The target is tRNA(adenine(34)) deaminase from Bacillaceae.

Target sequence: MNYVEHALELAVENVKEGGHPFGAVLVQGDKVIAEGVNQLHHRFDVTAHAELEVIRKAQESLQTQDLSDCTMYASGEPCPMCLTAMYFAGIKTVYYSQSIHEAEEAGLGMAKTVYMDLAKPSEQRKINMIHTPHESTNEDPMELYKQQNESNTHSE

Starting minibinder sequence: NMTKPVAQLTPEERAERQAEFEKMLAYMVGRFREIAREEGEDTPEATANFADAIRENFDPYLN

The two are predicted to dock like this:
Amino acid sequence: MNYVEHALELAVENVKEGGHPFGAVLVQGDKVIAEGVNQLHHRFDVTAHAELEVIRKAQESLQTQDLSDCTMYASGEPCPMCLTAMYFAGIKTVYYSQSIHEAEEAGLGMAKTVYMDLAKPSEQRKINMIHTPHESTNEDPMELYKQQNESNTHSE
Amino acid sequence: NMTKPVAQLTPEERAERQAEFEKMLAYMVGRFREIAREEGEDTPEATANFADAIRENFDPYLN
Repeated sequence: MNYVEHALELAVENVKEGGHPFGAVLVQGDKVIAEGVNQLHHRFDVTAHAELEVIRKAQESLQTQDLSDCTMYASGEPCPMCLTAMYFAGIKTVYYSQSIHEAEEAGLGMAKTVYMDLAKPSEQRKINMIHTPHESTNEDPMELYKQQNESNTHSE
Repeated sequence: NMTKPVAQLTPEERAERQAEFEKMLAYMVGRFREIAREEGEDTPEATANFADAIRENFDPYLN
């Protein structure tokens, strides 16, 4: 089975339906466990990339966050958002066909924009990150979390 | 995967998580440098800024 070709076929059909040219297939062993396409033409969700659609479907279907035994097959090179999601899910192998350069030439250059913006000093990035330190008069969620997890830690 | 708290990791699990992060970082740095070269902005400073931004984002999961 050529799973990258399947992802490309999904992408082509999505374009025919008015969507963006991105499809993905997630495989566990020899079984396709999820497939998806970019859904930005159907709903207001900037994260509705093909890879994230497939990750969501697989985690729901398998009832787990852990996809470390799965392989991603994407029609297009994953953007930084989707790469990060795959790392959080434990996916270690991604096959892709069309590059972020090809996507940019088609008018879909968001990955390039993110890569270039993150290379700027933090104060010059498009997102203005303002740190507001936690006050000791408020309950501290990080400390509460650590306390709840210390009983499960064996530091010997 | 990144779901287990750092405090609960064995030394071997910490090393594996660090290695997986370094692979992701190396890939992203490579893609950044290719883009930056094409735009005439491939400098050591830009690469360092990019890598630092990614590392800072992942530091709570690694340490």

Every structure and every effect on binding described here is a computer prediction, not a measurement.

Problem: The starting design is the running best as round 1 begins. What does tyrosine in place of Phe50, in the binder's second helix, do to it?

Solution: The modelled interaction gets far weaker, and the edit is dropped. Phe50 lies against the target's Tyr115, Leu118 and Ala119. The variant cannot be placed reliably on the target, so it is only an inference that this largely nonpolar patch has no place for an added hydroxyl.

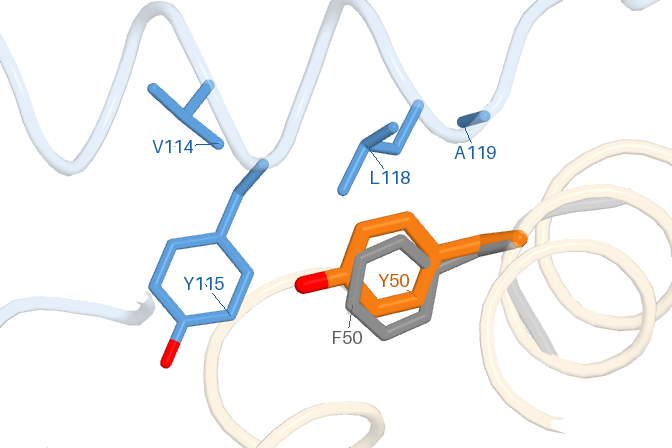
Tyrosine (orange) in place of Phe50 (gray), overlaid on the earlier design's pose, with target Val114, Tyr115, Leu118 and Ala119 in blue. In every panel, a dashed line is a polar contact in that particular model; the text follows the consensus of the predictions, so the two can differ.

Problem: What comes of phenylalanine in place of Tyr61, near the end of the binder's second helix?

Solution: The modelled interface holds about level, so Tyr61 stays. Both rings touch target Phe88, and phenylalanine also reaches target Tyr87, while binder Asn1 lets go of target Asp66. The hydroxyl appears dispensable.

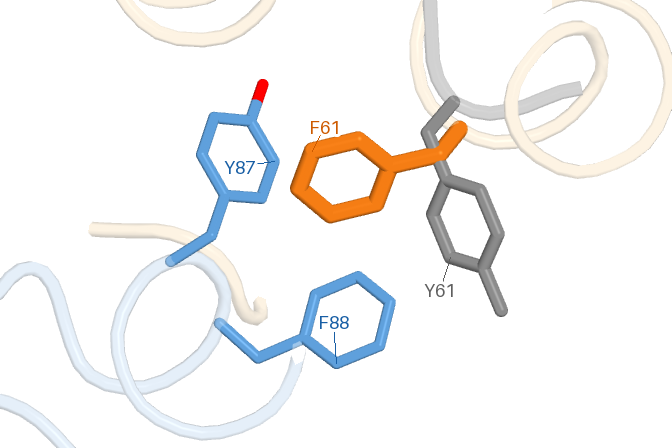
Phenylalanine in place of Tyr61, beside target Tyr87 and Phe88.

Problem: How does the binder fare with phenylalanine in place of Arg31, in its first helix?

Solution: The modelled interface deteriorates sharply, and Arg31 is kept. Arginine forms a salt bridge with target Glu77 and lies along target Ile100 and Tyr115. The variant has no dependable pose, but a neutral ring cannot pair with an acid, which may explain the loss.

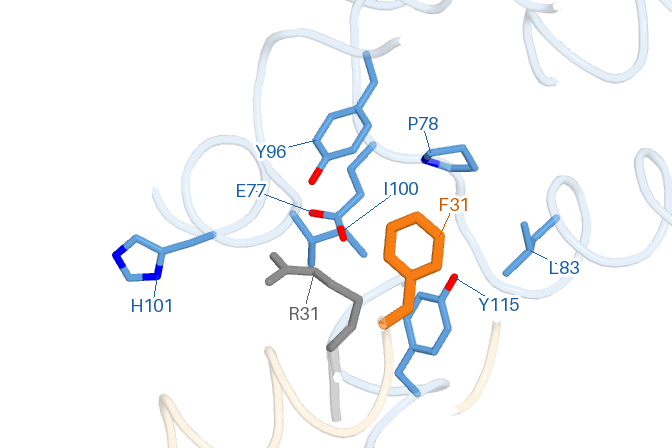
Phenylalanine in place of Arg31, among target residues including Glu77, Ile100 and Tyr115.

Problem: Round 4 puts serine in place of Asn1, in the binder's opening loop. What follows?

Solution: Little changes in the modelled interaction, and the running best stands. Serine still touches target Asp66 but lacks asparagine's hydrogen bond to it, suggesting that this bond contributes little.

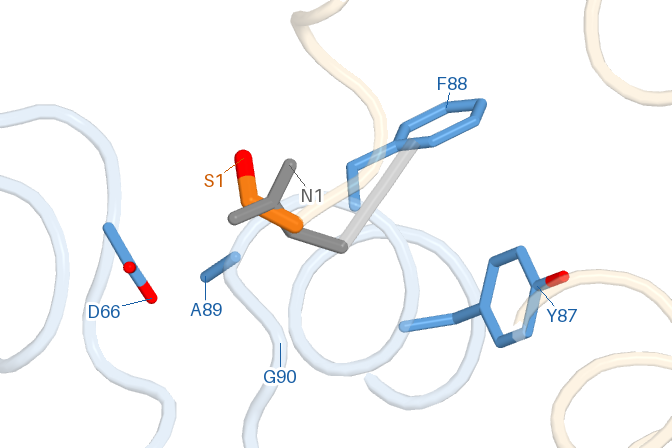
Serine in place of Asn1, with target Asp66 and Tyr87 through Gly90.

Problem: In the same binder loop, what is the effect of serine in place of Thr3?

Solution: The modelled interface is much the same, so Thr3 remains. Threonine rests against target Gln65, whereas serine, a methyl group smaller, only grazes it. Close contact here seems unimportant.

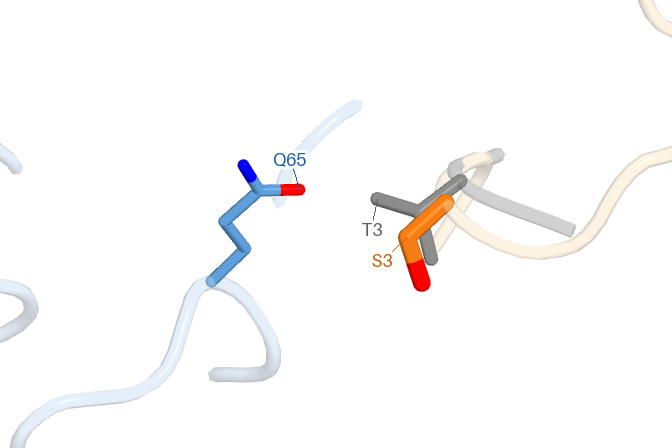
Serine in place of Thr3, next to target Gln65.

Problem: What happens with leucine in place of Tyr61 in the binder's second helix?

Solution: The modelled interaction is about as strong as before, and the edit is set aside. Leucine keeps the contact with target Phe88, so an aromatic ring seems unnecessary. Elsewhere, binder Asn1 leaves target Asp66, and binder Glu20 touches target Lys92 without its former salt bridge.

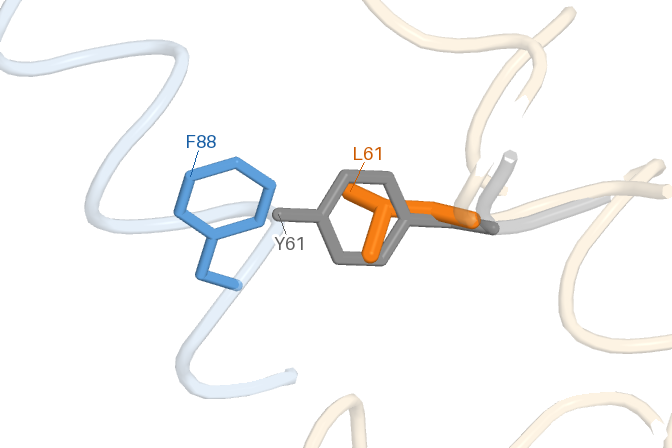
Leucine in place of Tyr61, beside target Phe88.

Problem: Round 7 tries aspartate in place of Glu20, in the binder's first helix. How does it compare?

Solution: The modelled interaction gets stronger, and this variant becomes the running best. Aspartate preserves the salt bridge to target Lys92 and adds contact with target Tyr87, while binder Glu16 now pairs with Lys92 too. The shorter acid probably allows a closer fit without giving up the charge.

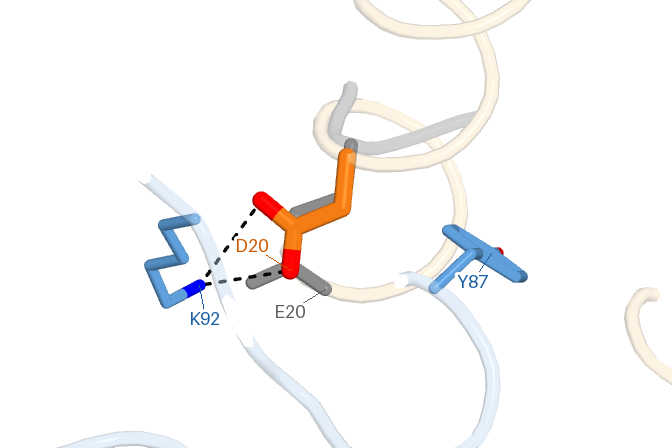
Aspartate in place of Glu20, with target Tyr87 and Lys92.

Problem: With Asp20 carried forward, what does arginine in place of Tyr61 do in the binder's second helix?

Solution: It weakens the modelled interaction and is discarded. Tyrosine touches target Phe88, but arginine finds no lasting partner, and binder Phe58 loses contact with target Tyr87. Since phenylalanine and leucine are tolerated, the position appears to favor an uncharged, hydrophobic side chain.

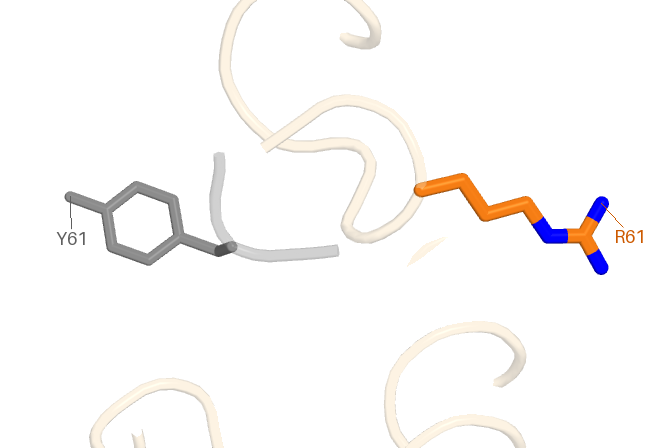
Arginine in place of Tyr61, with the old binder overlaid on the new pose and no target residue near enough to draw.

Problem: What results from phenylalanine in place of Ile35, in the binder's first helix?

Solution: The modelled interface improves, and Phe35 joins the running best. The ring keeps isoleucine's contacts with target Ile100, Lys112, Tyr115 and Met116 and extends to His101. Binder Met24 and Met28 gain contact with target Leu83, and binder Ala36 with target Met116, although binder Arg31 leaves target Ile100. The larger side chain plausibly fills this site more fully and settles the helix against the target.

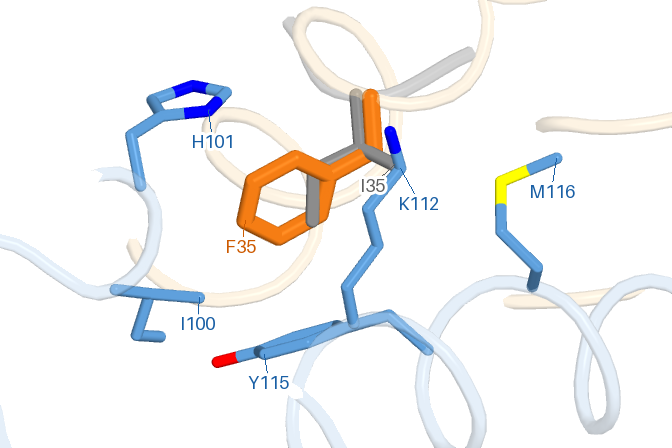
Phenylalanine in place of Ile35, amid target Ile100, His101, Lys112, Tyr115 and Met116.

Problem: The binder now has Asp20 and Phe35. How does serine in place of Asn1, in the opening loop, fare in this setting?

Solution: The modelled interaction hardly shifts, and Asn1 stays. Either side chain simply touches target Asp66, so the exchange alters little at the interface.

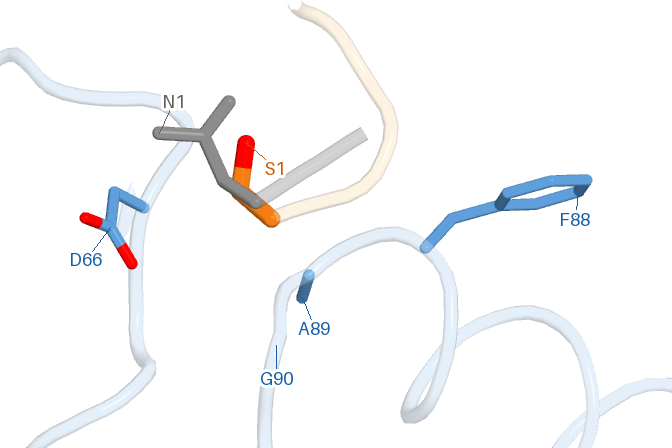
Serine in place of Asn1, with target Asp66, Phe88, Ala89 and Gly90.

Problem: Round 11 puts asparagine in place of Tyr27, in the binder's first helix. What is the outcome?

Solution: A much weaker modelled interaction results, and the edit is rejected. Tyrosine hydrogen-bonds to target Glu77 and leans on target Leu83, while asparagine holds neither, probably because it is too short. Binder Asp20, Met24 and Phe35 also lose contact with target Tyr87, Leu83 and Met116, respectively. New contacts from binder Pro5 and Asn49 do not make up the difference.

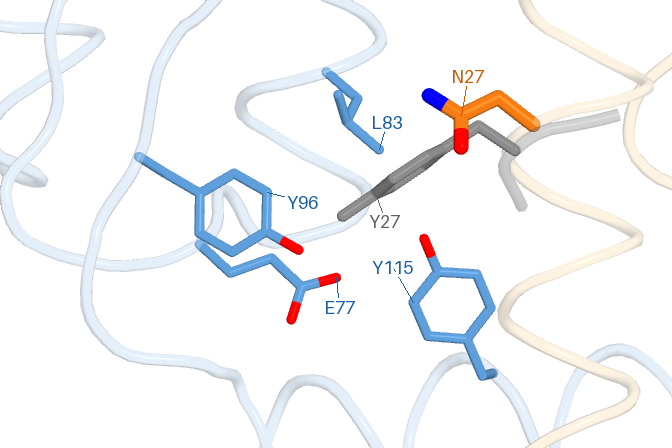
Asparagine in place of Tyr27, with target Glu77, Leu83, Tyr96 and Tyr115.

Problem: What about isoleucine in place of Glu39, toward the end of the binder's first helix?

Solution: The modelled interface deteriorates, so Glu39 remains. Glutamate touches target Met116 and forms a salt bridge with target Lys112, whereas isoleucine retains only Met116. Binder Met2 and Arg17 also lose their links to target Tyr87, though binder Pro5 gains target Asn149. The missing charge pair is a likely cause.

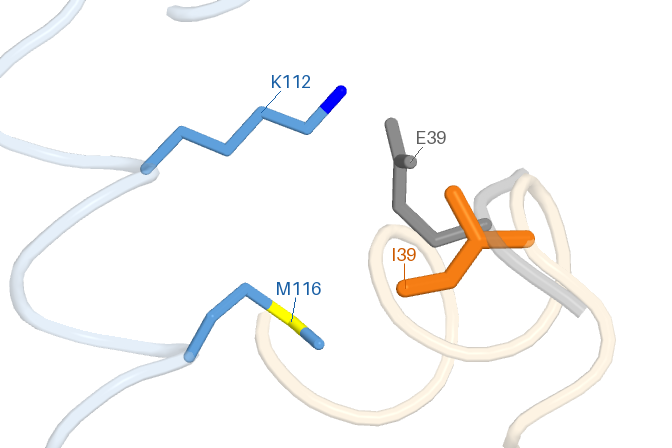
Isoleucine in place of Glu39, beside target Lys112 and Met116.

Problem: How does methionine in place of Asn57, in the binder's second helix, affect the design?

Solution: The modelled interaction strengthens, and Met57 is carried forward. Asparagine has no consistent contact with the target, but methionine reaches target Leu118. This hydrophobic pairing appears to outweigh two losses: the hydrogen bond from binder Gln8 to target Asn149, and the contact of binder Phe35 with target Met116.

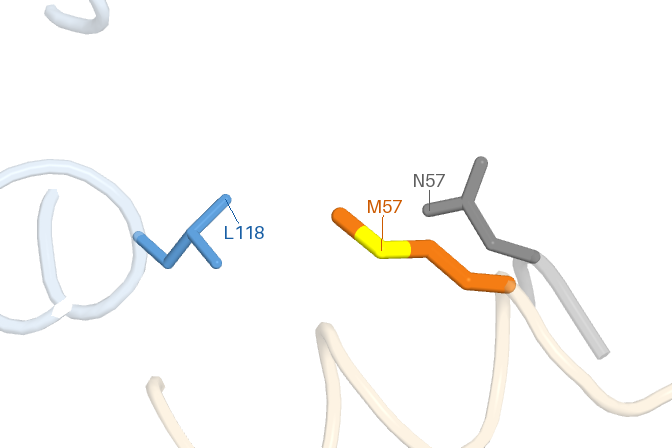
Methionine in place of Asn57, next to target Leu118.

Problem: With Met57 in the running best, what does serine in place of Asn1 do at the binder's tip?

Solution: It leaves the modelled interface essentially unchanged and is not adopted. Asparagine only brushes target Asp66, Phe88 and Gly90, and serine makes no lasting contact. Binder Met2 gains target Gly90, while binder Asn49 loses its hydrogen bond to the backbone of target Ala119. Position 1 again looks peripheral.

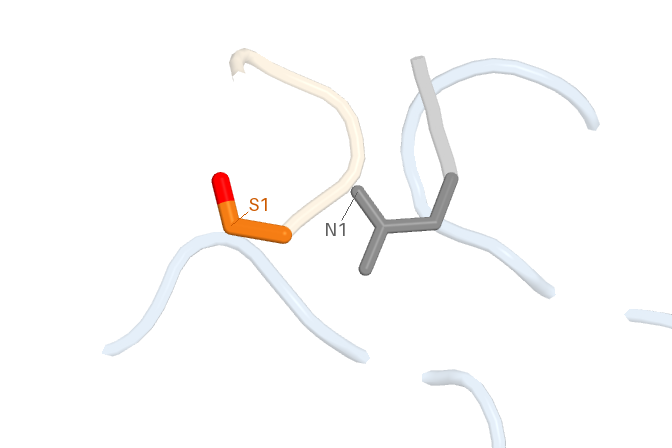
Serine in place of Asn1, with the old binder superimposed on the new pose and no target residue within drawing range.

Problem: Round 15 brings isoleucine in place of Phe21, in the binder's first helix. What happens?

Solution: The modelled interaction gets weaker, and Phe21 is retained. Phenylalanine sits against target Tyr87, and the two residues share a hydrogen bond involving the backbone. Isoleucine sustains neither contact, and gains by binder Asn1 and Pro5 do not compensate. A short, branched side chain may be unable to meet Tyr87 as a flat ring does.

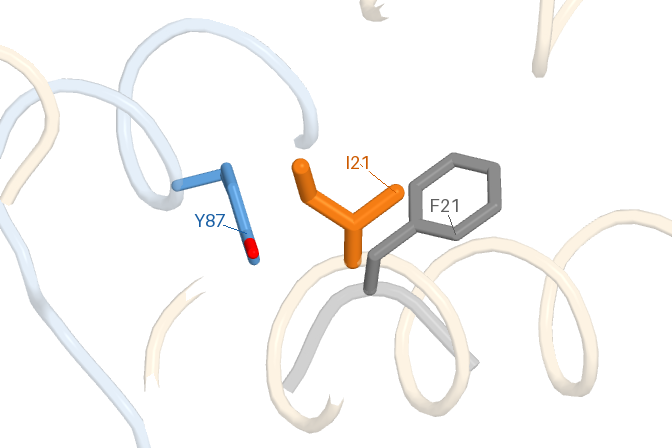
Isoleucine in place of Phe21, beside target Tyr87.

Problem: In that same binder helix, what is the effect of leucine in place of Phe32?

Solution: The modelled interface improves, making this the running best. Leucine keeps the contacts with target Tyr115 and Ala119 but gives up Met116, which binder Phe35 now touches again. Binder Asn49 also gains contact with target Lys120. One reading is that the smaller side chain leaves room for the nearby Phe35 ring to settle.

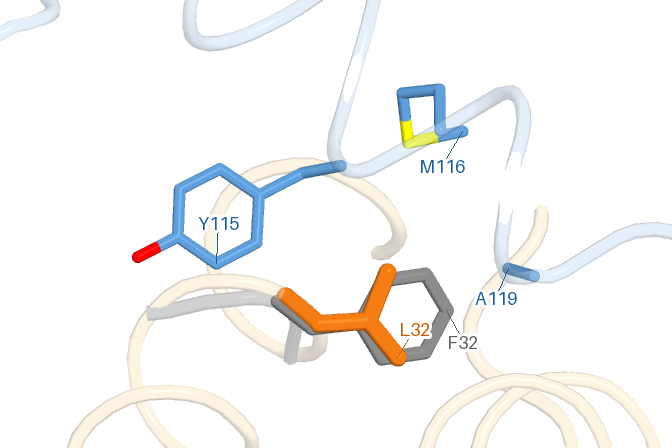
Leucine in place of Phe32, with target Tyr115, Met116 and Ala119.

Problem: What follows from arginine in place of Ala53, in the binder's second helix?

Solution: The modelled interface deteriorates, and Ala53 stays. Alanine only skims target Leu118 and Arg125. The new arginine presses against Arg125, bringing positive charges together, and binder Met57 loses target Leu118. Repulsion and crowding could both contribute.

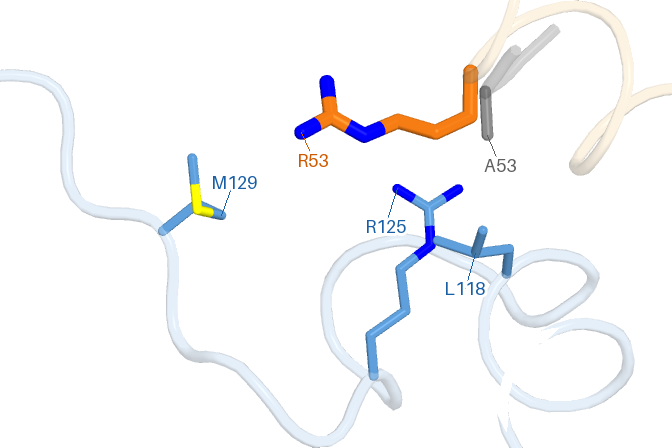
Arginine in place of Ala53, with target Leu118, Arg125 and Met129.

Problem: On a binder carrying Asp20, Leu32, Phe35 and Met57, how does tyrosine in place of Phe50 fare in the second helix?

Solution: The modelled interaction again gets far weaker, so Phe50 is kept. Tyrosine touches the same target residues as phenylalanine: Tyr115, Leu118 and Ala119. Binder Glu39 loses its packing against target Lys112, among other small shifts, but the contacts do not explain so large a drop. The cost of burying a hydroxyl would fit both rounds at this position.

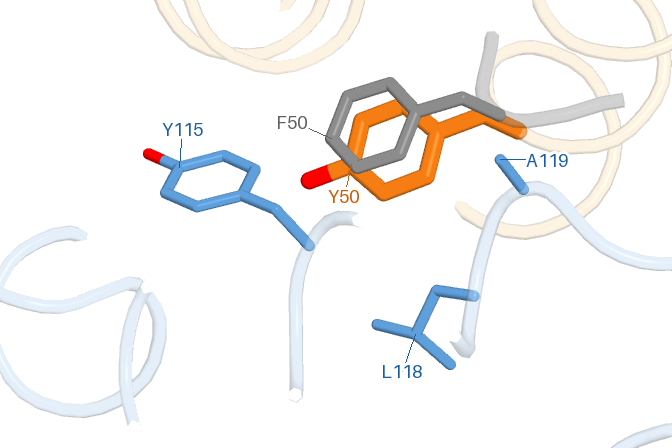
Tyrosine in place of Phe50, with target Tyr115, Leu118 and Ala119.

The best design overall is the variant from round 16, with aspartate in place of Glu20, leucine in place of Phe32, phenylalanine in place of Ile35 and methionine in place of Asn57. Its modelled interaction is far stronger than the starting design's, and its interface is predicted with confidence.

Final sequence: NMTKPVAQLTPEERAERQADFEKMLAYMVGRLREFAREEGEDTPEATANFADAIREMFDPYLN

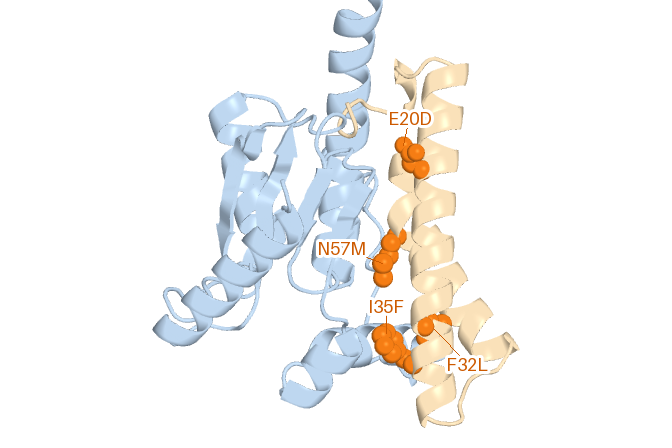
The whole final complex, with the target in pale blue, the binder in pale orange and the side chains that differ from the start as orange spheres.

Against this target, the predictions favor a binder that covers the helical surface around target Tyr115, Met116, Leu118 and Ala119 with hydrophobic side chains of suitable size. On the binder, that means phenylalanine at 50, a large ring at 35 with the smaller leucine nearby at 32, and methionine at 57 to reach target Leu118. A second patch, around target Tyr87 and Phe88, favors phenylalanine at binder position 21 and accepts tyrosine, phenylalanine or leucine at 61.

The predictions also favor matched partners for the target's charges. Binder Tyr27 and Arg31 both engage target Glu77, binder Asp20 and Glu16 pair with target Lys92, and binder Glu39 pairs with target Lys112. The edits predicted to cost most are an added hydroxyl at binder position 50 and the replacements that remove either partner of target Glu77. Isoleucine at binder position 21 or 39 and arginine at 53 or 61 are also best avoided, while serine at 1 or 3 makes little predicted difference.